Mutating an antibody Fv against the IS66 accessory protein TnpB

The target was TnpB, an accessory protein of IS66 family insertion sequence elements from Alphaproteobacteria.

Target sequence, possibly a single domain: MLMPSQGVRILVATRPVDFRKGHDGLASMVQSALAQDPFTGTVFVFRAKRADRMKILFWDGSGLVMTYKRLEKNSFIWPAIRDGVITLNSPQFEALFAGLDWRRVRSLEPRRPAAAE

Starting Fv, with its heavy (HC) and light (LC) chains: VH: DVQLQESGPSLVKPSQTLSLTCSVTGDSIKNKSWSWIRKFPGNRLEYMGYVYNSGSHNYNPSLKSRISITRDTSKNQYYLDLNSVTTEDTATYYCANGLLQYWGQGTLVTVSA VL: DIVLTQSPATLSVTPGNSVSLSCRASQSIYDYLHWYQQKSHESPRLLIKFASESVSGIPSRFSGSGSGTDFTLSINSVETEDFGMYFCQQSYTLPFTFGGGTKLEIK

This is the structural model for those sequences.
């Protein structure tokens, strides 16, 4: 799977979904669970009730791409269930995807150059 | 913060097309989905469908051949067209955001000769 | 389509008492169930999202519980402004569907 490019929004659906849903079913969940447009290139991450599997959905300009990952030994460290979605930056997503503790990844916002203001 | 307002005719003749506009203020309609819902006499609510900002849509199968939901991002508006109406389409029509958190005030549309 | 069955159809209550409203789904919808209040000539107002999550600006006397197929809206110490229609709505599968409603009225 290609990693998301910089500047692409990554949203994690915090509530489990039925992984029998296919491309169109998950695109519907992007609408019904997240109130988002699935056709913008935003990367959407879903979990099942079992915490050891992940589905990722995004529009690549020509089609919906769905990636399915199952950990062999551990479970992903999922965010707590709440308002249905959280936003991750790219390093946080890479940690989540690897089954690591994404919460320990510090979010460093780029400082605006002082000369720009 | 988000406000939605329906506008359009309150009376439509049978066999005509019902056309409504939803004006959205306080948020951009970009990268989000937007819904239409109607409430019949007798308090039955029916979800009609939504449109994505990309122009793609999902309609209730009960309305599939008659409904069209479109948008115009430059006006921050989206639209409902319901073809070939009958008196059974008499209802209060609401626009709402994708998760139905923010609703317009509703507009009663009567279908009558 | 997922059918939501609300009961009772009408619930009469004296202000100050507590009530519970039921919504049952025809299949598991996990916690993708939302509760709305609608008073005469008003639009629906979201009370509870995702079965049990509070909504900003909604009095704490409203609470929700349940998951899967059986859901409950509880109103602790009903106030006079609480009378009206209550609907459940599922967002698990399109098309979204609503329950038939429960009318809460003064006893």
């Amino acid at each position: 799977m290609l990693m998301p490019s910089q500047g692409v929004r990554i949203l994690v659906a915090t509530r489990p979904v039925d992984f029998r849903k296919g491309h169109d079913g998950l695109a519907s969940m992007v609408q019904s669970a997240l109130a988002q447009d699935p056709f913008t290139g935003t990367v959407f991450v879903f979990r099942a009730k079992r915490a050891d599997r992940m589905k990722i959905l995004f529009w690549d300009g020509s089609g919906l791409v769905m990636t399915y990952k199952r950990l062999e030994k551990n479970s992903f460290i999922w965010p707590a269930i709440r308002d249905g979605v959280i936003t991750l930056n790219s390093p946080q997503f890479e940690a989540l995807f690897a089954g690591l503790d994404w919460r320990r990844v510090r979010s460093l916002e780029p400082r605006r150059p002082a000369a720009a203001e | 913060d988000v406000q939605l307002q329906e506008s359009g005719p309150s009376l439509v003749k049978p066999s005509q097309t019902l056309s409504l506009t939803c004006s959205v203020t306080g948020d951009s309609i970009k990268n989000k989905s937007w819904s239409w819902i109607r409430k019949f006499p007798g308090n039955r609510l029916e979800y009609m469908g939504y449109v994505y900002n990309s122009g793609s849509h999902n309609y209730n199968p009960s309305l599939k051949s008659r409904i069209s939901i479109t948008r115009d991002t430059s006006k921050n508006q989206y639209y409902l067209d319901l073809n070939s109406v009958t008196t059974e389409d008499t209802a209060t029509y609401y626009c709402a955001n994708g998760l139905l958190q923010y609703w317009g005030q509703g507009t009663l549309v009567t279908v009558s000769a | 389509d997922i059918v939501l069955t609300q009961s009772p159809a009408t619930l009469s209550v004296t202000p100050g008492n507590s009530v519970s409203l039921s919504c049952r789904a025809s299949q598991s919808i996990y916690d993708y169930l939302h509760w709305y209040q609608q008073k005469s000539h008003e639009s629906p107002r979201l009370l509870i999202k995702f079965a049990s999550e509070s909504v900003s600006g909604i009095p704490s006397r409203f609470s929700g519980s349940g998951s899967g197929t059986d859901f409950t809206l509880s109103i602790n110490s009903v106030e006079t402004e609480d009378f009206g229609m209550y609907f459940c709505q599922q967002s698990y599968t399109l098309p979204f569907t609503f329950g038939g409603g429960t009318k809460l009225e003064i006893k």

The site combined a helical stretch of the target, including M29, Q31, S32 and A33, with loops bearing R15, D18, K21, A35 and D37. The HC faced Q31, A35 and D37, while the LC lay against the helix and the R15 loop. Residues are numbered sequentially along each chain, not by an antibody scheme. All structures and effects on binding came from computation, not measurement. Each variant was built on the incumbent, the best design up to that point.

1. LC F50D put aspartate in place of a CDR-L2 phenylalanine that rested against target R15. The mutation was predicted to diminish binding and was dropped. The variant could not be placed reliably on the target, so its contacts were unknown. An acid beside arginine looks attractive, but the ring's broad face may have mattered more.

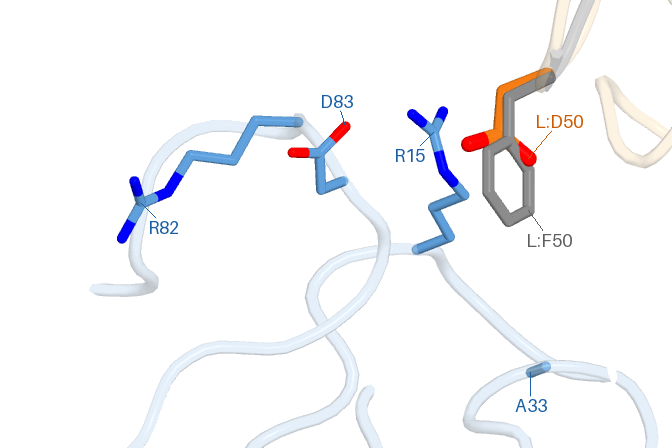
LC F50D laid onto the earlier design's pose, with the old side chain gray, the new one orange and target R15, A33, R82 and D83 blue. Throughout, dashed lines are the polar contacts of just the one model drawn; a bond that most other predictions lack is treated as absent in the text.

2. HC S33N enlarged a CDR-H1 serine that hydrogen-bonded to target Q31. The change was predicted to be harmless but no help, so serine stayed. Asparagine only grazed target Q31, A35 and Q36, suggesting that the original bond contributed little in this design.

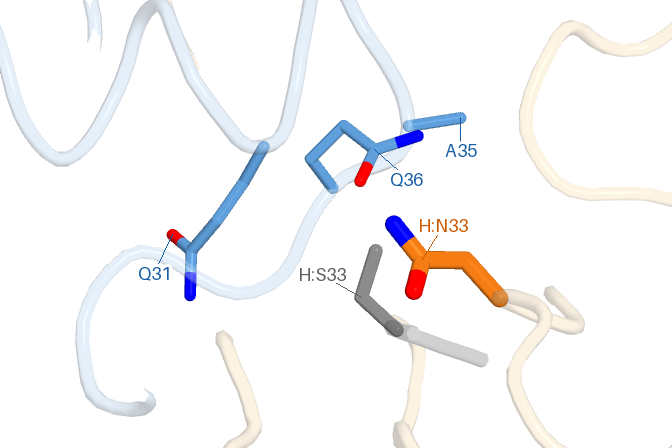
HC S33N with target Q31, A35 and Q36.

3. LC L94Y replaced a CDR-L3 leucine lying against target S28 and Q31. This variant was expected to be a weaker binder and was set aside. No dependable pose emerged, leaving only a guess that tyrosine's long, rigid side chain fitted poorly against the helix.

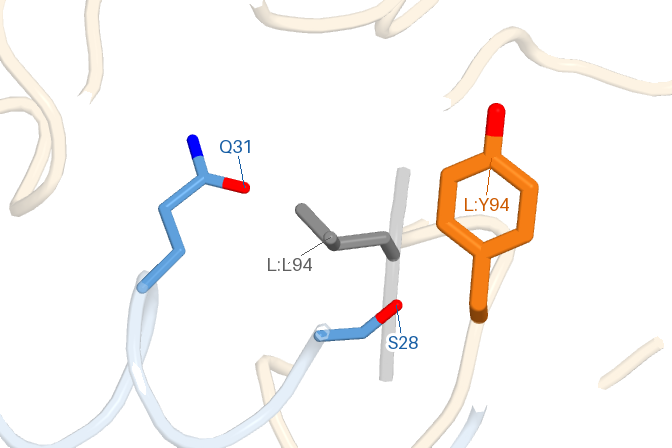
LC L94Y with target S28 and Q31.

4. HC S54R exchanged a CDR-H2 serine, hydrogen-bonded to target D37, for arginine. Predicted binding diminished, and the incumbent stood. Arginine could in principle pair with aspartate, but the modelled complex was too uncertain to show this. A position within serine's reach of D37 may have been too close for so long a side chain.

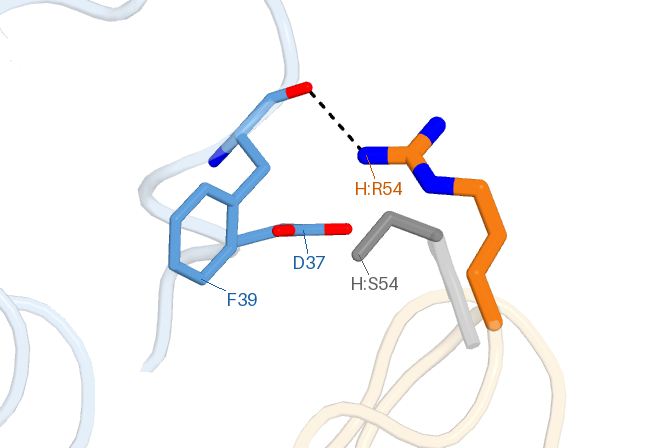
HC S54R with target D37 and F39.

5. HC S56G removed a CDR-H2 side chain that just brushed target F39. The mutation was predicted to boost binding, and the variant became the incumbent. Glycine made no lasting contact, but HC S33 and HC Y50 gained hydrogen bonds to the target backbone at A35 and Q31, respectively. Meanwhile, LC Y32 lost its packing against target R15 and A33, and LC S91 lost its backbone hydrogen bond to target S32. Glycine's flexibility may have let the Fv settle differently.

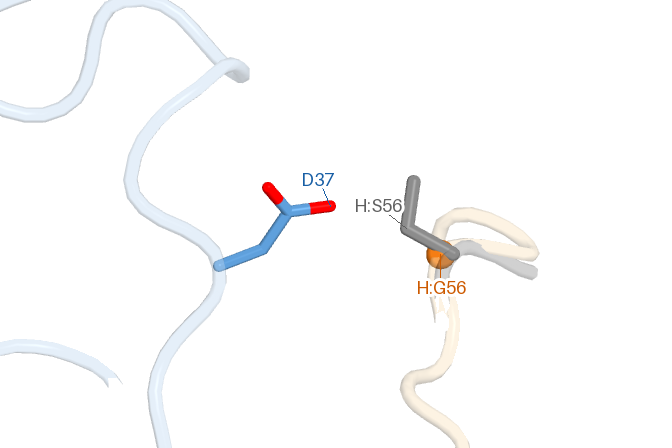
HC S56G with target D37, the old binder laid onto the new pose.

6. HC S54D and LC S91Q together altered the serine bonded to target D37 and a CDR-L3 serine in faint contact with target S32 and A33. The pair was predicted to be very harmful and was rejected. There was no trustworthy pose to interpret. The new aspartate may have repelled D37, or glutamine may have crowded the helix, but their effects could not be separated.

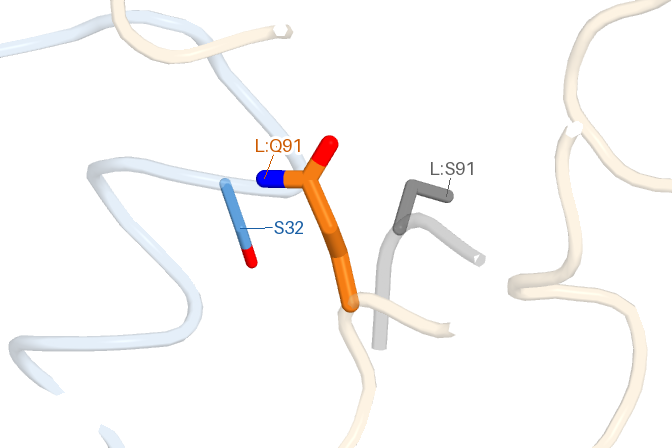
LC S91Q with target S32.

7. HC Y50R replaced the CDR-H2 tyrosine bonded to the backbone of target Q31, while LC S91T added a methyl group to the serine skimming target S32 and A33. The result was expected to be a much stronger binder, and both mutations were carried forward. Arginine kept the Q31 bond and also leaned against target A35, whereas threonine's contacts remained faint. LC Y32 regained its packing with target A33, and LC K49 formed a salt bridge to target D83, although LC E53 also came near that like charge. Arginine plausibly suited the site because it can donate hydrogen bonds to backbone carbonyls while its stem covers a small nonpolar residue, but this variant alone could not assign credit.

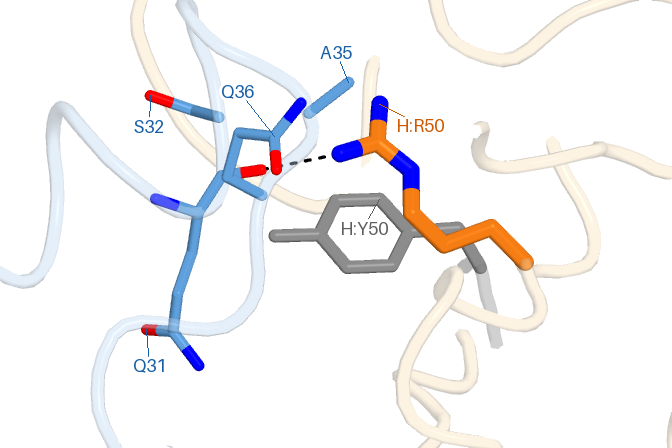
HC Y50R with target Q31, S32, A35 and Q36.

8. HC S33N was tried in the new incumbent, where the serine sat against target A35 and hydrogen-bonded to its backbone. This time it was predicted to diminish binding sharply, and serine was retained. No reliable pose was found. The rearranged interface may have left no room for asparagine, which would explain why the same mutation had been tolerated earlier.

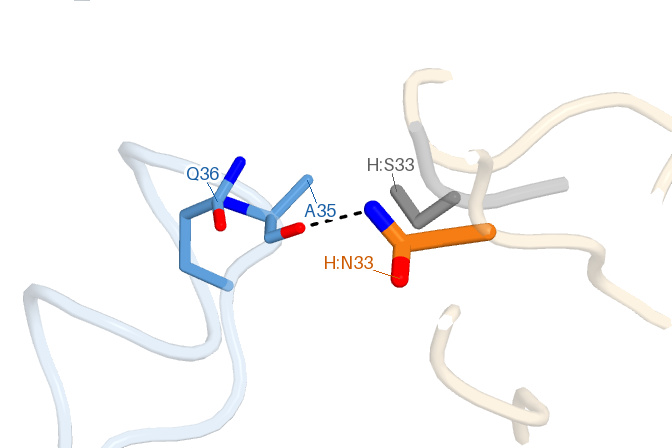
HC S33N with target A35 and Q36.

9. LC T91S reverted the threonine that lightly touched target S32 and A33. Predicted binding was essentially unchanged, and the incumbent kept threonine. Serine made the same marginal contacts. Because this variant retained HC R50, it pointed to HC Y50R as the source of the large gain in variant 7.

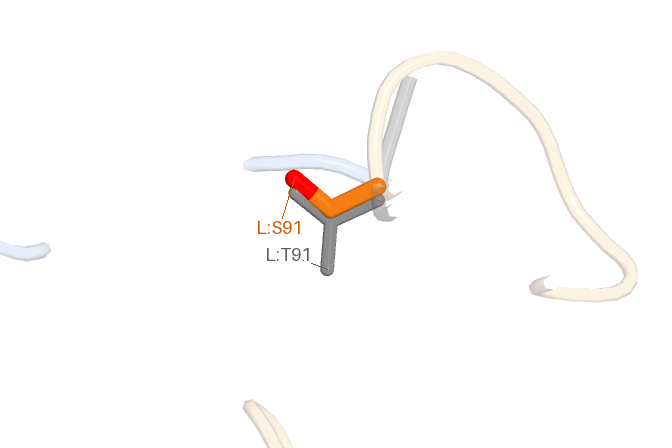
LC T91S, with no target residue near enough to be drawn.

10. HC G56S restored serine where glycine now grazed target D37. The reversion was predicted to be helpful and gave a new incumbent. Serine hydrogen-bonded to D37, and HC Y52 gained packing against target Q31 and a hydrogen bond to its backbone. In the starting design, this serine had merely brushed target F39. The interface formed around HC R50 had apparently brought a partner within reach of its hydroxyl.

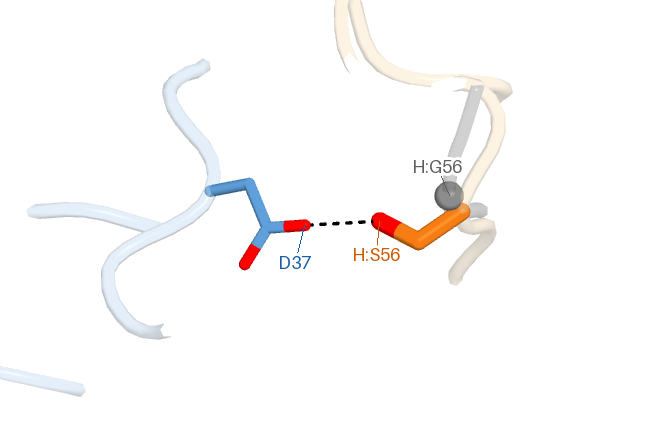
HC G56S with target D37.

11. HC N53R and LC D31R replaced a CDR-H2 asparagine at the fringe of target R9, Q36 and D37, and a CDR-L1 aspartate salt-bridged to target R15. Expected to be a weaker binder, the variant was discarded. HC R53 pressed against target R9, bringing positive charges together, and LC R31 found no stable partner. HC Y52 lost its contacts with target Q31, and HC S54 its packing against D37. Repulsion, the broken salt bridge or both could have been responsible.

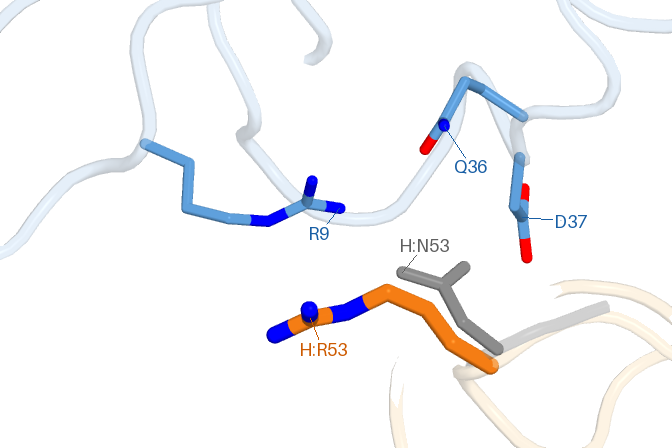
HC N53R with target R9, Q36 and D37.

12. HC L99V shortened a CDR-H3 leucine resting on target A35, and LC F96R replaced a CDR-L3 phenylalanine lying against target S32. Together they were predicted to diminish binding greatly, so neither was kept. Valine scarcely reached A35, while arginine hydrogen-bonded to the backbone of S32. Again HC Y52 lost its hold on target Q31, and HC S54 its packing against target D37. The new bond seemingly could not repay the lost packing.

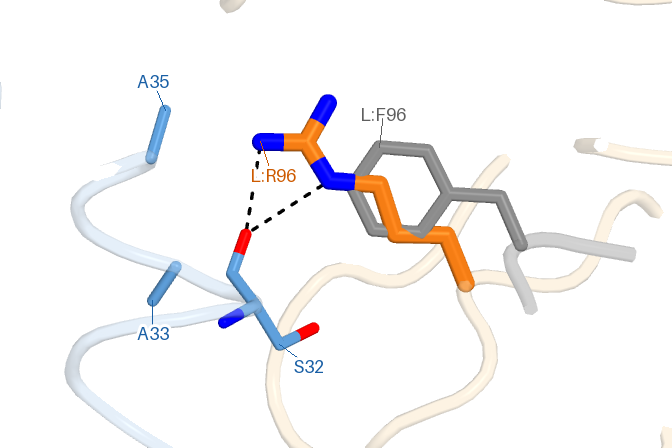
LC F96R with target S32, A33 and A35.

13. LC K49F changed a framework lysine that lay against target D83 and formed a salt bridge with it. The mutation was predicted to be harmful, and lysine stayed. Phenylalanine made only glancing contact with D83 and offered no complementary charge, suggesting that this salt bridge mattered even though it came from outside the CDRs.

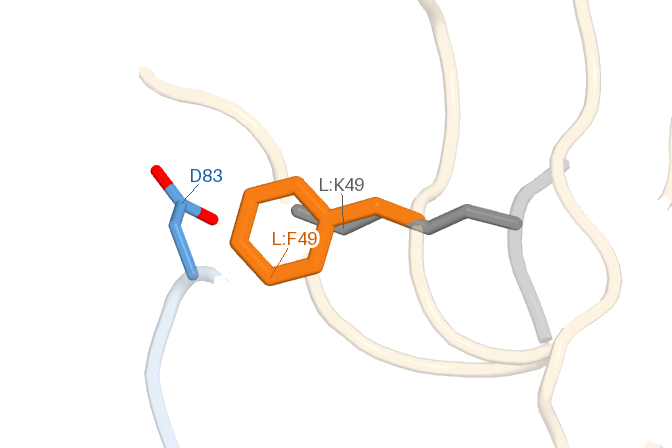
LC K49F with target D83.

14. HC L99V, now on its own, trimmed the leucine that contacted target A35. It was predicted to be harmless, though without a gain it was not adopted. Valine only skimmed target A33 and A35, so close packing here appeared dispensable. That implicated LC F96R, alone or in combination with the valine, in the large loss in variant 12.

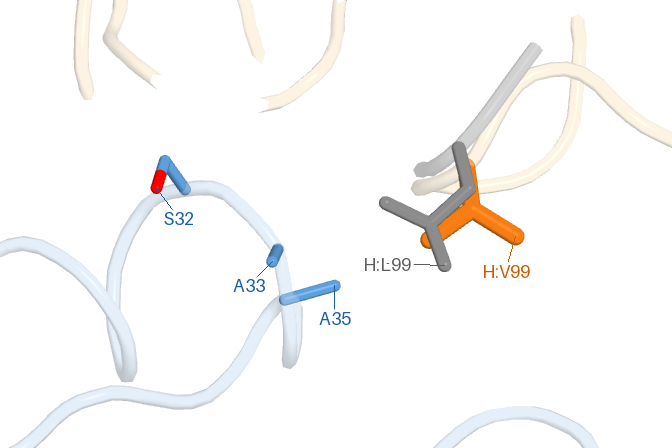
HC L99V with target S32, A33 and A35.

15. LC F50K substituted lysine for the phenylalanine resting against target R15. This variant was expected to be a far weaker binder, and the incumbent remained. Lysine formed a salt bridge with target D83 but also lay against the positively charged R15, where repulsion probably counted against it. Since aspartate had also fared poorly here, the simplest inference was that an uncharged ring suited this position better than either charge.

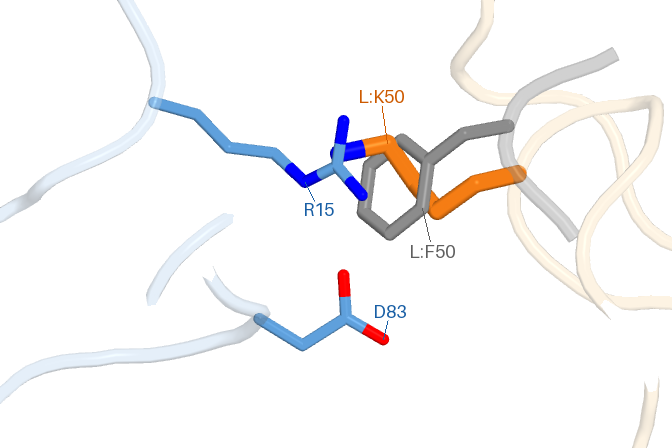
LC F50K with target R15 and D83.

The best design overall was variant 10: VH: DVQLQESGPSLVKPSQTLSLTCSVTGDSIKNKSWSWIRKFPGNRLEYMGRVYNSGSHNYNPSLKSRISITRDTSKNQYYLDLNSVTTEDTATYYCANGLLQYWGQGTLVTVSA VL: DIVLTQSPATLSVTPGNSVSLSCRASQSIYDYLHWYQQKSHESPRLLIKFASESVSGIPSRFSGSGSGTDFTLSINSVETEDFGMYFCQQTYTLPFTFGGGTKLEIK

It differed from the start by HC Y50R and LC S91T, with HC S56 having been removed and then restored. It was expected to be a much stronger binder than the starting Fv, and its interface was modelled with confidence.

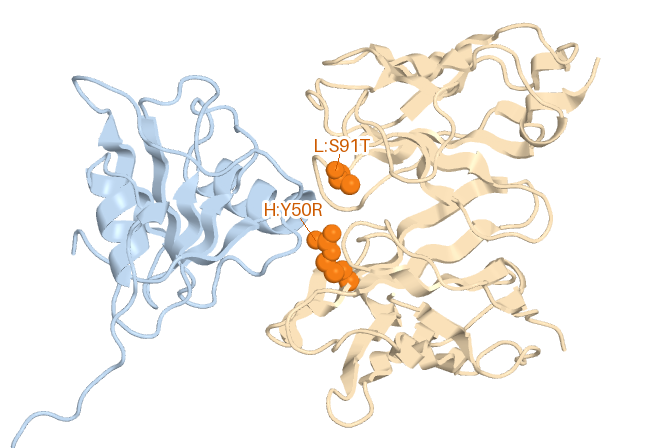
The final complex, with the target pale blue, the binder pale orange and the side chains that differ from the start as orange spheres.

Against this target, the predictions favored an HC that supplied hydrogen bonds to the backbone from Q31 to A35 and to the side chain of D37. Arginine at HC 50 brought the clearest gain, ultimately bonding to the backbone of target Q31 and S32 while covering A35, with HC Y52 alongside. Small hydroxyl side chains suited HC 33, facing target A35, and HC 54, facing D37. Serine suited HC 56 too, once HC R50 was present. HC 99 accepted leucine or valine, and LC 91 serine or threonine.

On the LC, the predictions favored phenylalanine at 50 against target R15, lysine at 49 opposite target D83 and leucine at 94 against the helix. Paired mutations gave less direct support for keeping LC D31 and LC F96. The changes to avoid were a charge at LC 50, extra bulk at HC 33, HC 54 or LC 94, and probably positive charges beside target R9 or R15. Because the preferences at HC 33 and HC 56 shifted with their surroundings, those positions merited retesting whenever the interface changed.